# Reading a minibinder interface on pyridoxamine 5'-phosphate oxidase

The surface this binder covers combines strands, loops and helices, with hydrophobic side chains lying among charged ones. It belongs to a pyridoxamine 5'-phosphate oxidase from Actinomycetota, and the sequence may represent a single domain. All structures and outcomes here come from computation, with no affinity measured.

Target sequence: MLAAGRFGTLAAVRSTGHPHLSTVLYDWDPAERTVRVSTTAERLKARQLRRDPHASLHVQGPDVWSFAVAEGLAEVSEPTAVPGDTVGRELLALTPGFPDPADEAAFLAQAVTDRRVVVRLRVSRLYGTALDITG

Starting minibinder, 89 residues: MREELAELRRLWGEVEGRRDLRSLRAAIRFVISFNEREGDEEAVASLESRAAVASMHPDDDQQVFKDVRIFFRPYAMKPLRELERRVAA

The binder's helix 3 lies against target Arg6, Phe7, Thr23 and Leu25. Helix 4 runs from target Arg43 and Arg116, past Phe107, to the loop holding Pro96 and Phe98. Each variant makes substitutions in the reference, the best binder so far, and is compared with it.

## Asp67Gln and Phe71Val

Q: What do Asp67Gln and Phe71Val do together in helix 4?

A: Computed binding goes down sharply, and the variant has no reliable pose. Asp67 forms salt bridges with target Arg43 and Arg116, while Phe71 rests against target Ser38, Leu94, Thr95 and Phe107. Charge and bulk are removed together, so neither can be singled out.

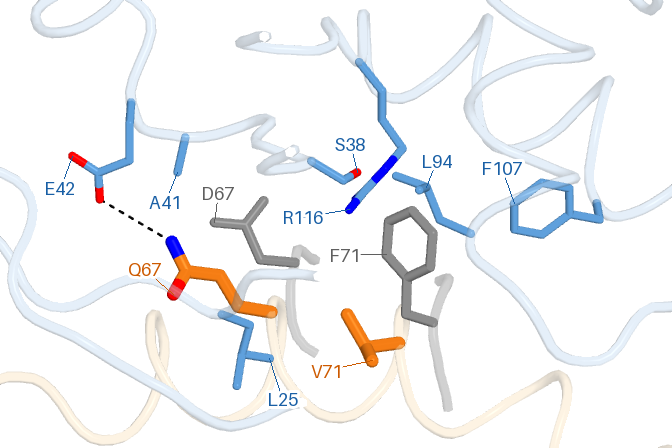
Asp67Gln and Phe71Val near target Ser38, Phe107 and Arg116, with old side chains gray, new ones orange and target residues blue. These views use one predicted model apiece and draw its polar contacts as dashes; the text goes by what most predictions agree on, which may be fewer bonds.

## Pro74Tyr

Q: How does Pro74Tyr fare in helix 4?

A: It is computed to be highly unfavorable. Pro74 nestles against target Thr95, Pro96 and Phe98, whereas the tyrosine variant cannot be placed with confidence. The larger ring may crowd this loop.

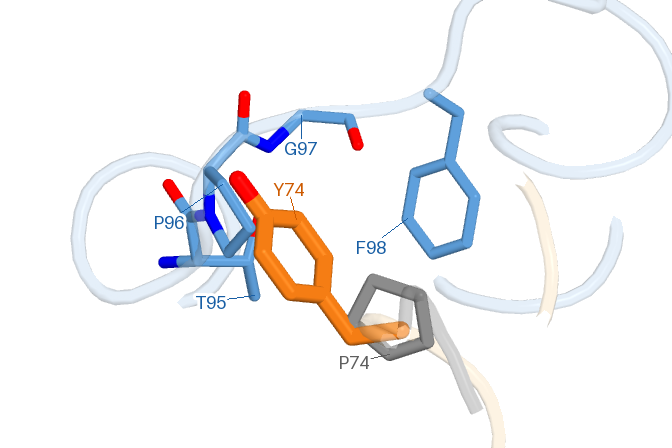
Pro74Tyr, overlaid on the reference pose, beside target Thr95, Pro96 and Phe98.

## Asp67Glu and Tyr75Arg

Q: What follows from pairing Asp67Glu with Tyr75Arg?

A: The pair is predicted to weaken binding greatly, leaving the pose uncertain. Glutamate keeps the charge that pairs with target Arg43 and Arg116 but reaches farther, and arginine replaces the ring lying on target Pro96. Either could be responsible.

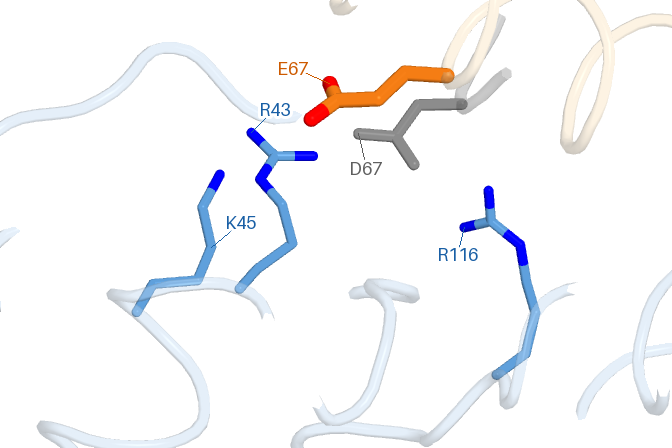
Asp67Glu, overlaid on the reference pose, near target Arg43 and Arg116.

## Glu42Tyr

Q: What is the effect of Glu42Tyr in helix 3?

A: It is expected to hurt badly. Binder Glu42 forms a salt bridge with target Arg6, which neutral tyrosine cannot reproduce. That loss may matter, though no dependable pose emerges to confirm it.

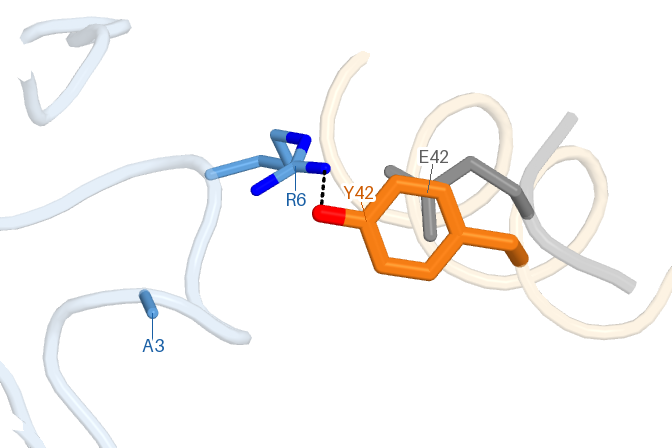
Glu42Tyr near target Ala3 and Arg6.

## Pro74Ile

Q: How does Pro74Ile compare with the reference?

A: Computed binding falls steeply, with no trustworthy pose. Isoleucine is hydrophobic, yet does not stand in for proline against target Thr95, Pro96 and Phe98. Proline's compact ring, or its effect on the helix backbone, probably matters.

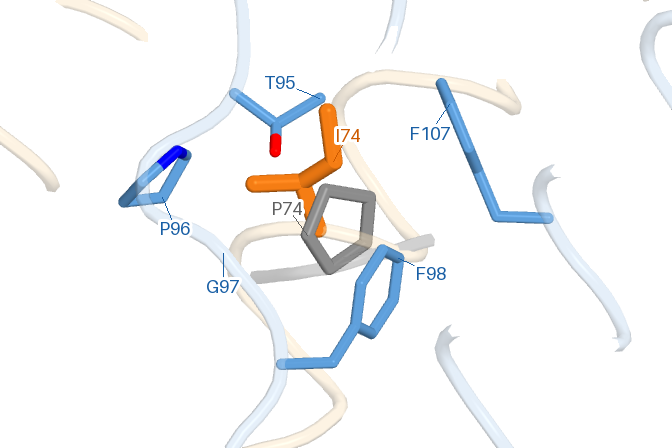
Pro74Ile, overlaid on the reference pose, near target Thr95, Pro96 and Phe98.

## Ser49Leu

Q: What happens with Ser49Leu in helix 3?

A: The substitution is computed to be very unfavorable. Ser49 sits against target Arg6 and Phe7, possibly with too little room for leucine. The variant's placement is too uncertain to tell.

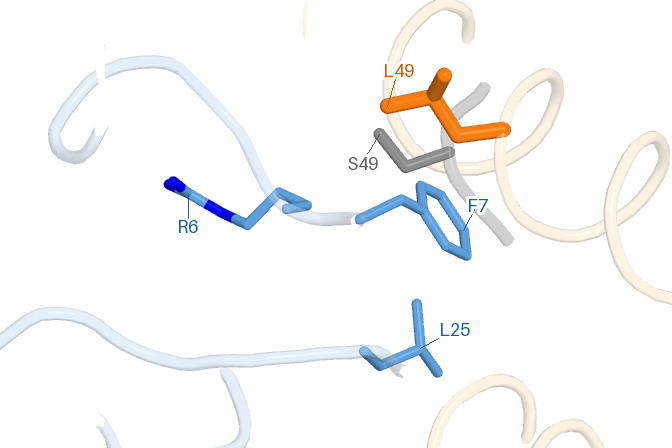
Ser49Leu beside target Arg6, Phe7 and Leu25.

## Arg81Asn

Q: What does Arg81Asn do in helix 4?

A: It is predicted to weaken binding severely, and no convincing pose remains. Arg81 makes salt bridges with target Asp100 and Asp103. Short, neutral asparagine presumably lacks both the reach and the charge for them.

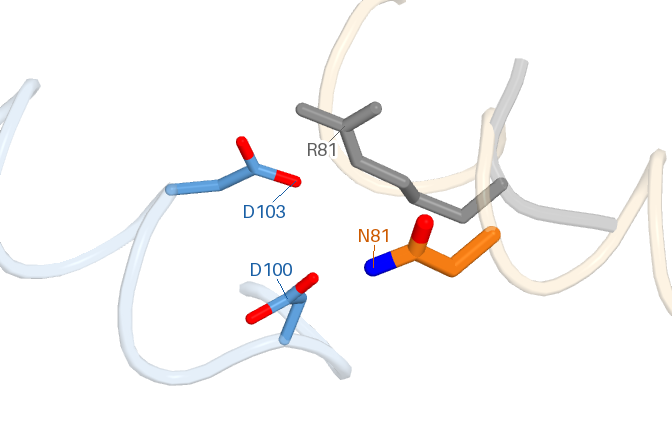
Arg81Asn, overlaid on the reference pose, near target Asp100 and Asp103.

## Phe71Lys and Arg73Phe

Q: How do Phe71Lys and Arg73Phe fare together in helix 4?

A: Computed binding goes up greatly, and this variant becomes the reference. Arg73 only grazes target Phe98, Ala106 and Gln110, whereas Phe73 settles against target Phe98, Ala106 and Phe107, a hydrophobic patch suited to a ring.

Lys71 gives up phenylalanine's contacts with target Leu94, Thr95 and Phe107. It lies against target Leu25 and Ser38 and hydrogen-bonds to the latter's backbone. Both changes plausibly contribute, but neither is tested alone.

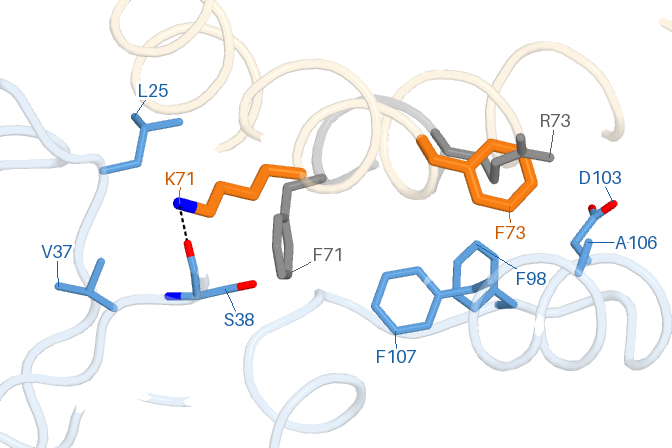
Phe71Lys and Arg73Phe among target Leu25, Ser38, Phe98, Ala106 and Phe107.

## Ala45Val and Lys71Glu

Q: What comes of Ala45Val in helix 3 with Lys71Glu in helix 4?

A: The combination is expected to hurt considerably. Glu71 still touches target Leu25 but loses the packing and hydrogen bond at target Ser38. Ala45 brushes target Arg6, Val45 has no consistent contact, and binder Ser46 loses its hydrogen bond to that arginine. Reversing the charge near target Asp27 may be costly, though valine could share the blame.

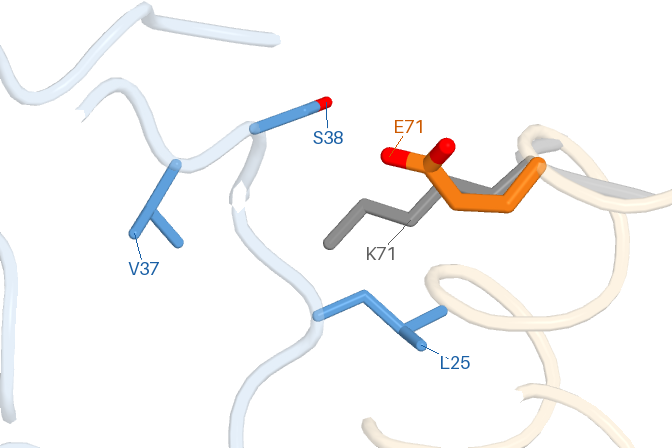
Lys71Glu near target Leu25, Val37 and Ser38.

## Phe73Val and Pro74Tyr

Q: What results from the neighboring substitutions Phe73Val and Pro74Tyr?

A: They are computed to be strongly unfavorable, with no reliable placement. Valine offers less surface to target Phe98, Ala106 and Phe107, and tyrosine replaces the proline against the target loop. Pro74Tyr is already costly alone in the starting design, so this says little about valine.

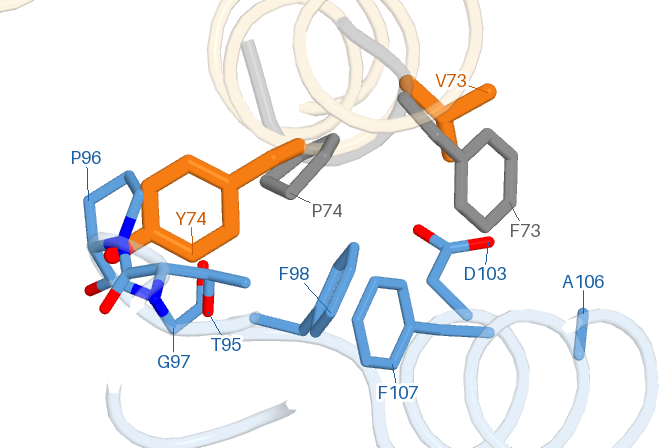
Phe73Val and Pro74Tyr, overlaid on the reference pose, near target Pro96, Phe98 and Phe107.

## Met56Val and Gln63Trp

Q: How does the binder respond to Met56Val in helix 3 and Gln63Trp in helix 4?

A: Computed binding drops a long way. Met56 reaches target Phe7 and Thr23, while the shorter valine holds no stable contact. Trp63 keeps glutamine's contact with target Arg43 and adds target Glu42, and binder Arg69 now rests on target Gln110.

However, binder Ser46 and Ser49 lose target Arg6, and binder Arg50 loses target Leu25. Helix 3 appears to loosen, through either substitution or both.

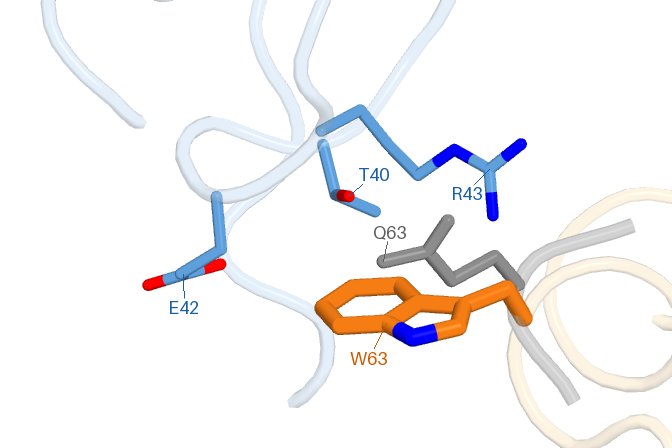
Gln63Trp near target Thr40, Glu42 and Arg43.

## Arg50Phe

Q: What does Arg50Phe change in helix 3?

A: It is predicted to strengthen binding and is carried into the reference. Both side chains lie on target Leu25, but phenylalanine is the more natural hydrophobic partner. Binder Lys71 also trades its contacts with target Ser38 for a salt bridge with target Asp27, while binder Met56 loses target Thr23. The gain may reflect the ring, the new charge pair or both.

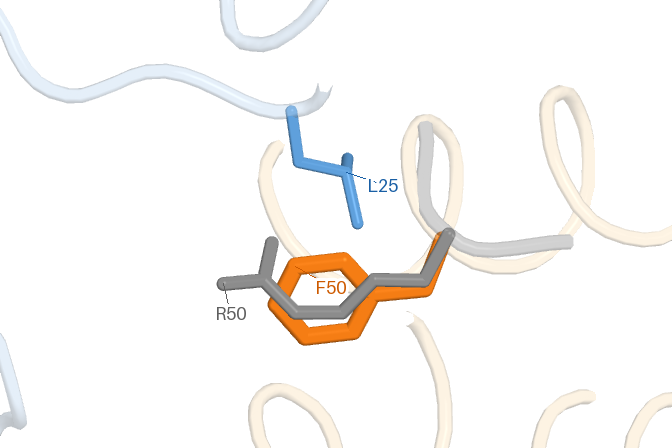
Arg50Phe beside target Leu25.

## Pro74Glu

Q: What is the outcome of Pro74Glu?

A: It is expected to hurt greatly, and the pose becomes unreliable. Proline's fit against target Thr95, Pro96 and Phe98 is exchanged for a flexible, charged side chain. With aromatic, branched and acidic replacements all faring poorly, proline's own shape seems the likeliest requirement.

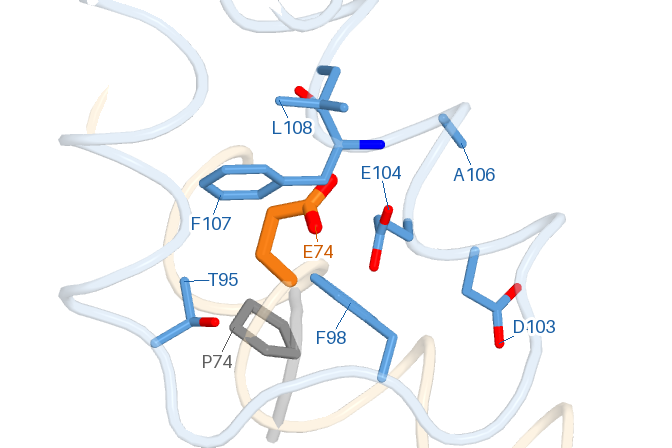
Pro74Glu, overlaid on the reference pose, near target Thr95, Phe98 and Phe107.

## Ser46Ile and Arg81Gln

Q: How do Ser46Ile in helix 3 and Arg81Gln in helix 4 perform?

A: Together they are predicted to weaken binding markedly, and no credible pose is found. Isoleucine cannot make serine's hydrogen bond to target Arg6, nor glutamine the salt bridges to target Asp100 and Asp103. The result echoes Arg81Asn, although isoleucine's share is unknown.

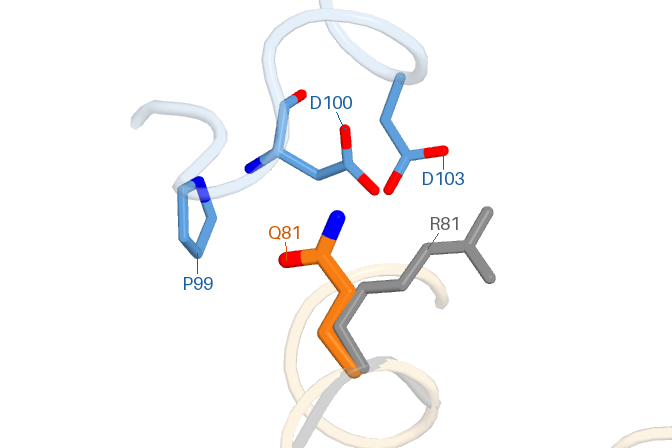
Arg81Gln, overlaid on the reference pose, near target Asp100 and Asp103.

## Glu42Asp and Met56Tyr

Q: What do Glu42Asp and Met56Tyr do to helix 3?

A: The pair is computed to be highly unfavorable, with the binder's position left unclear. Aspartate may be too short for the salt bridge to target Arg6, and tyrosine too bulky where methionine meets target Phe7. Their effects cannot be separated.

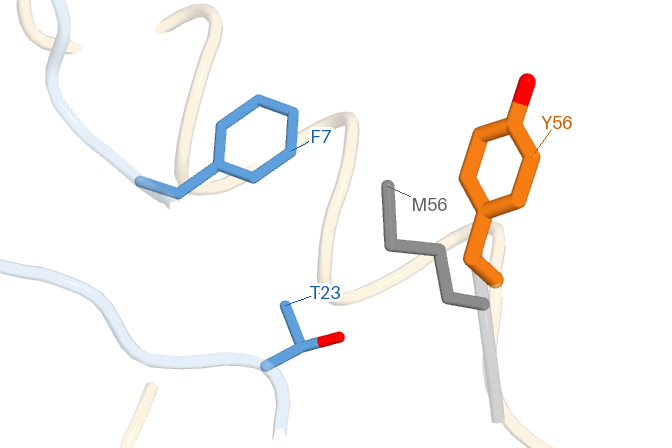
Met56Tyr, overlaid on the reference pose, near target Phe7 and Thr23.

## Tyr75Val

Q: How does Tyr75Val fare in helix 4?

A: Computed binding goes down heavily, and no dependable pose results. Tyr75 lies against target Pro96, and aromatic rings often pair well with proline. Valine probably cannot supply that broad face.

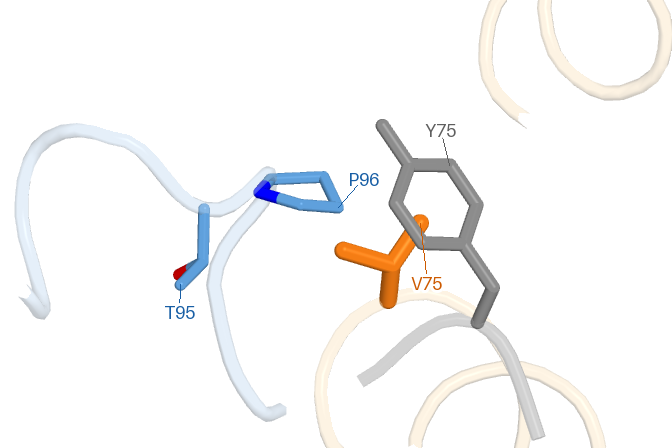
Tyr75Val, overlaid on the reference pose, beside target Thr95 and Pro96.

## Arg69Val

Q: What follows from Arg69Val in helix 4?

A: It is expected to hurt. Arg69 only skims target Gln110, and valine makes no lasting contact. So small a change in contacts hardly explains the result, though valine's poorer fit to helices might contribute.

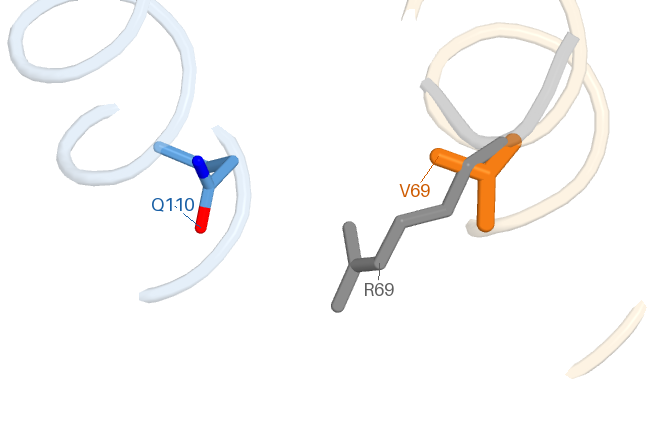
Arg69Val near target Gln110.

## Ser46Lys and Gln63Glu

Q: What happens with Ser46Lys in helix 3 and Gln63Glu in helix 4?

A: The pair is computed to be favorable and joins the reference. Glu63 keeps glutamine's packing against target Arg43, adds a backbone hydrogen bond with it, and hydrogen-bonds to target Thr40. Lys46 gives up serine's hydrogen bond to target Arg6 and only just reaches target Asp27. Both new charges complement nearby target residues, but neither can be credited alone.

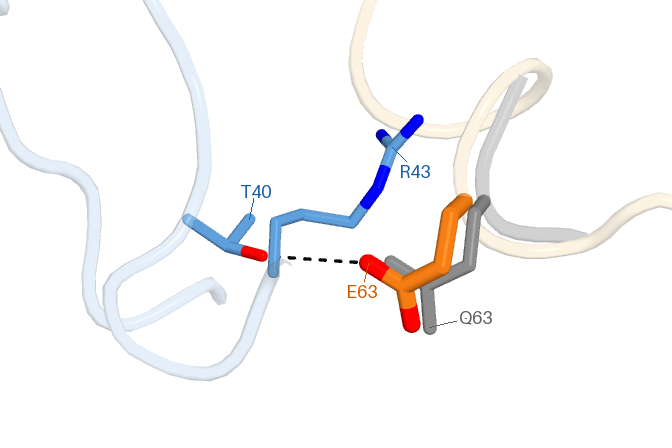
Gln63Glu beside target Thr40 and Arg43.

## The resulting design

The best design carries Ser46Lys, Arg50Phe, Gln63Glu, Phe71Lys and Arg73Phe. Its interface is modelled with confidence, and its predicted binding is far stronger than that of the starting design.

Final sequence: MREELAELRRLWGEVEGRRDLRSLRAAIRFVISFNEREGDEEAVAKLESFAAVASMHPDDDQEVFKDVRIKFFPYAMKPLRELERRVAA

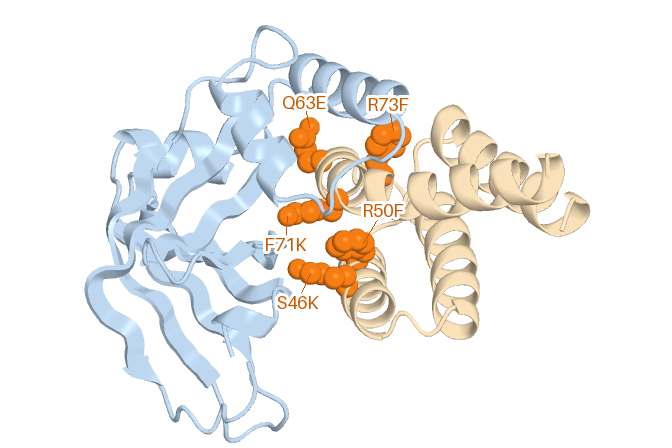
The final complex, with the target pale blue, the binder pale orange and side chains that differ from the start as orange spheres.

## What this target wants

The predictions favor a hydrophobic center on helix 4: Ile70 and Phe73 against target Phe107 and its neighbors, with Pro74 and an aromatic Tyr75 against the Pro96 loop. On helix 3, they favor Phe50 on target Leu25 and a small Ser49, while Ala52, Val53 and Met56 cover target Phe7.

Around this packing, the favored design matches charges. Binder Glu63 and Asp67 face target Arg43, with Asp67 also reaching target Arg116. Binder Lys71 pairs with target Asp27, and binder Arg81 with target Asp100 and Asp103. Support for positions 63, 67, 71 and 73 comes from paired substitutions, so their individual roles are less certain.

The predictions argue against replacing Pro74, enlarging Ser49, neutralizing Arg81 or putting valine at 69 or 75. Binder Glu42 also seems worth keeping, although its salt bridge is not among the final design's contacts.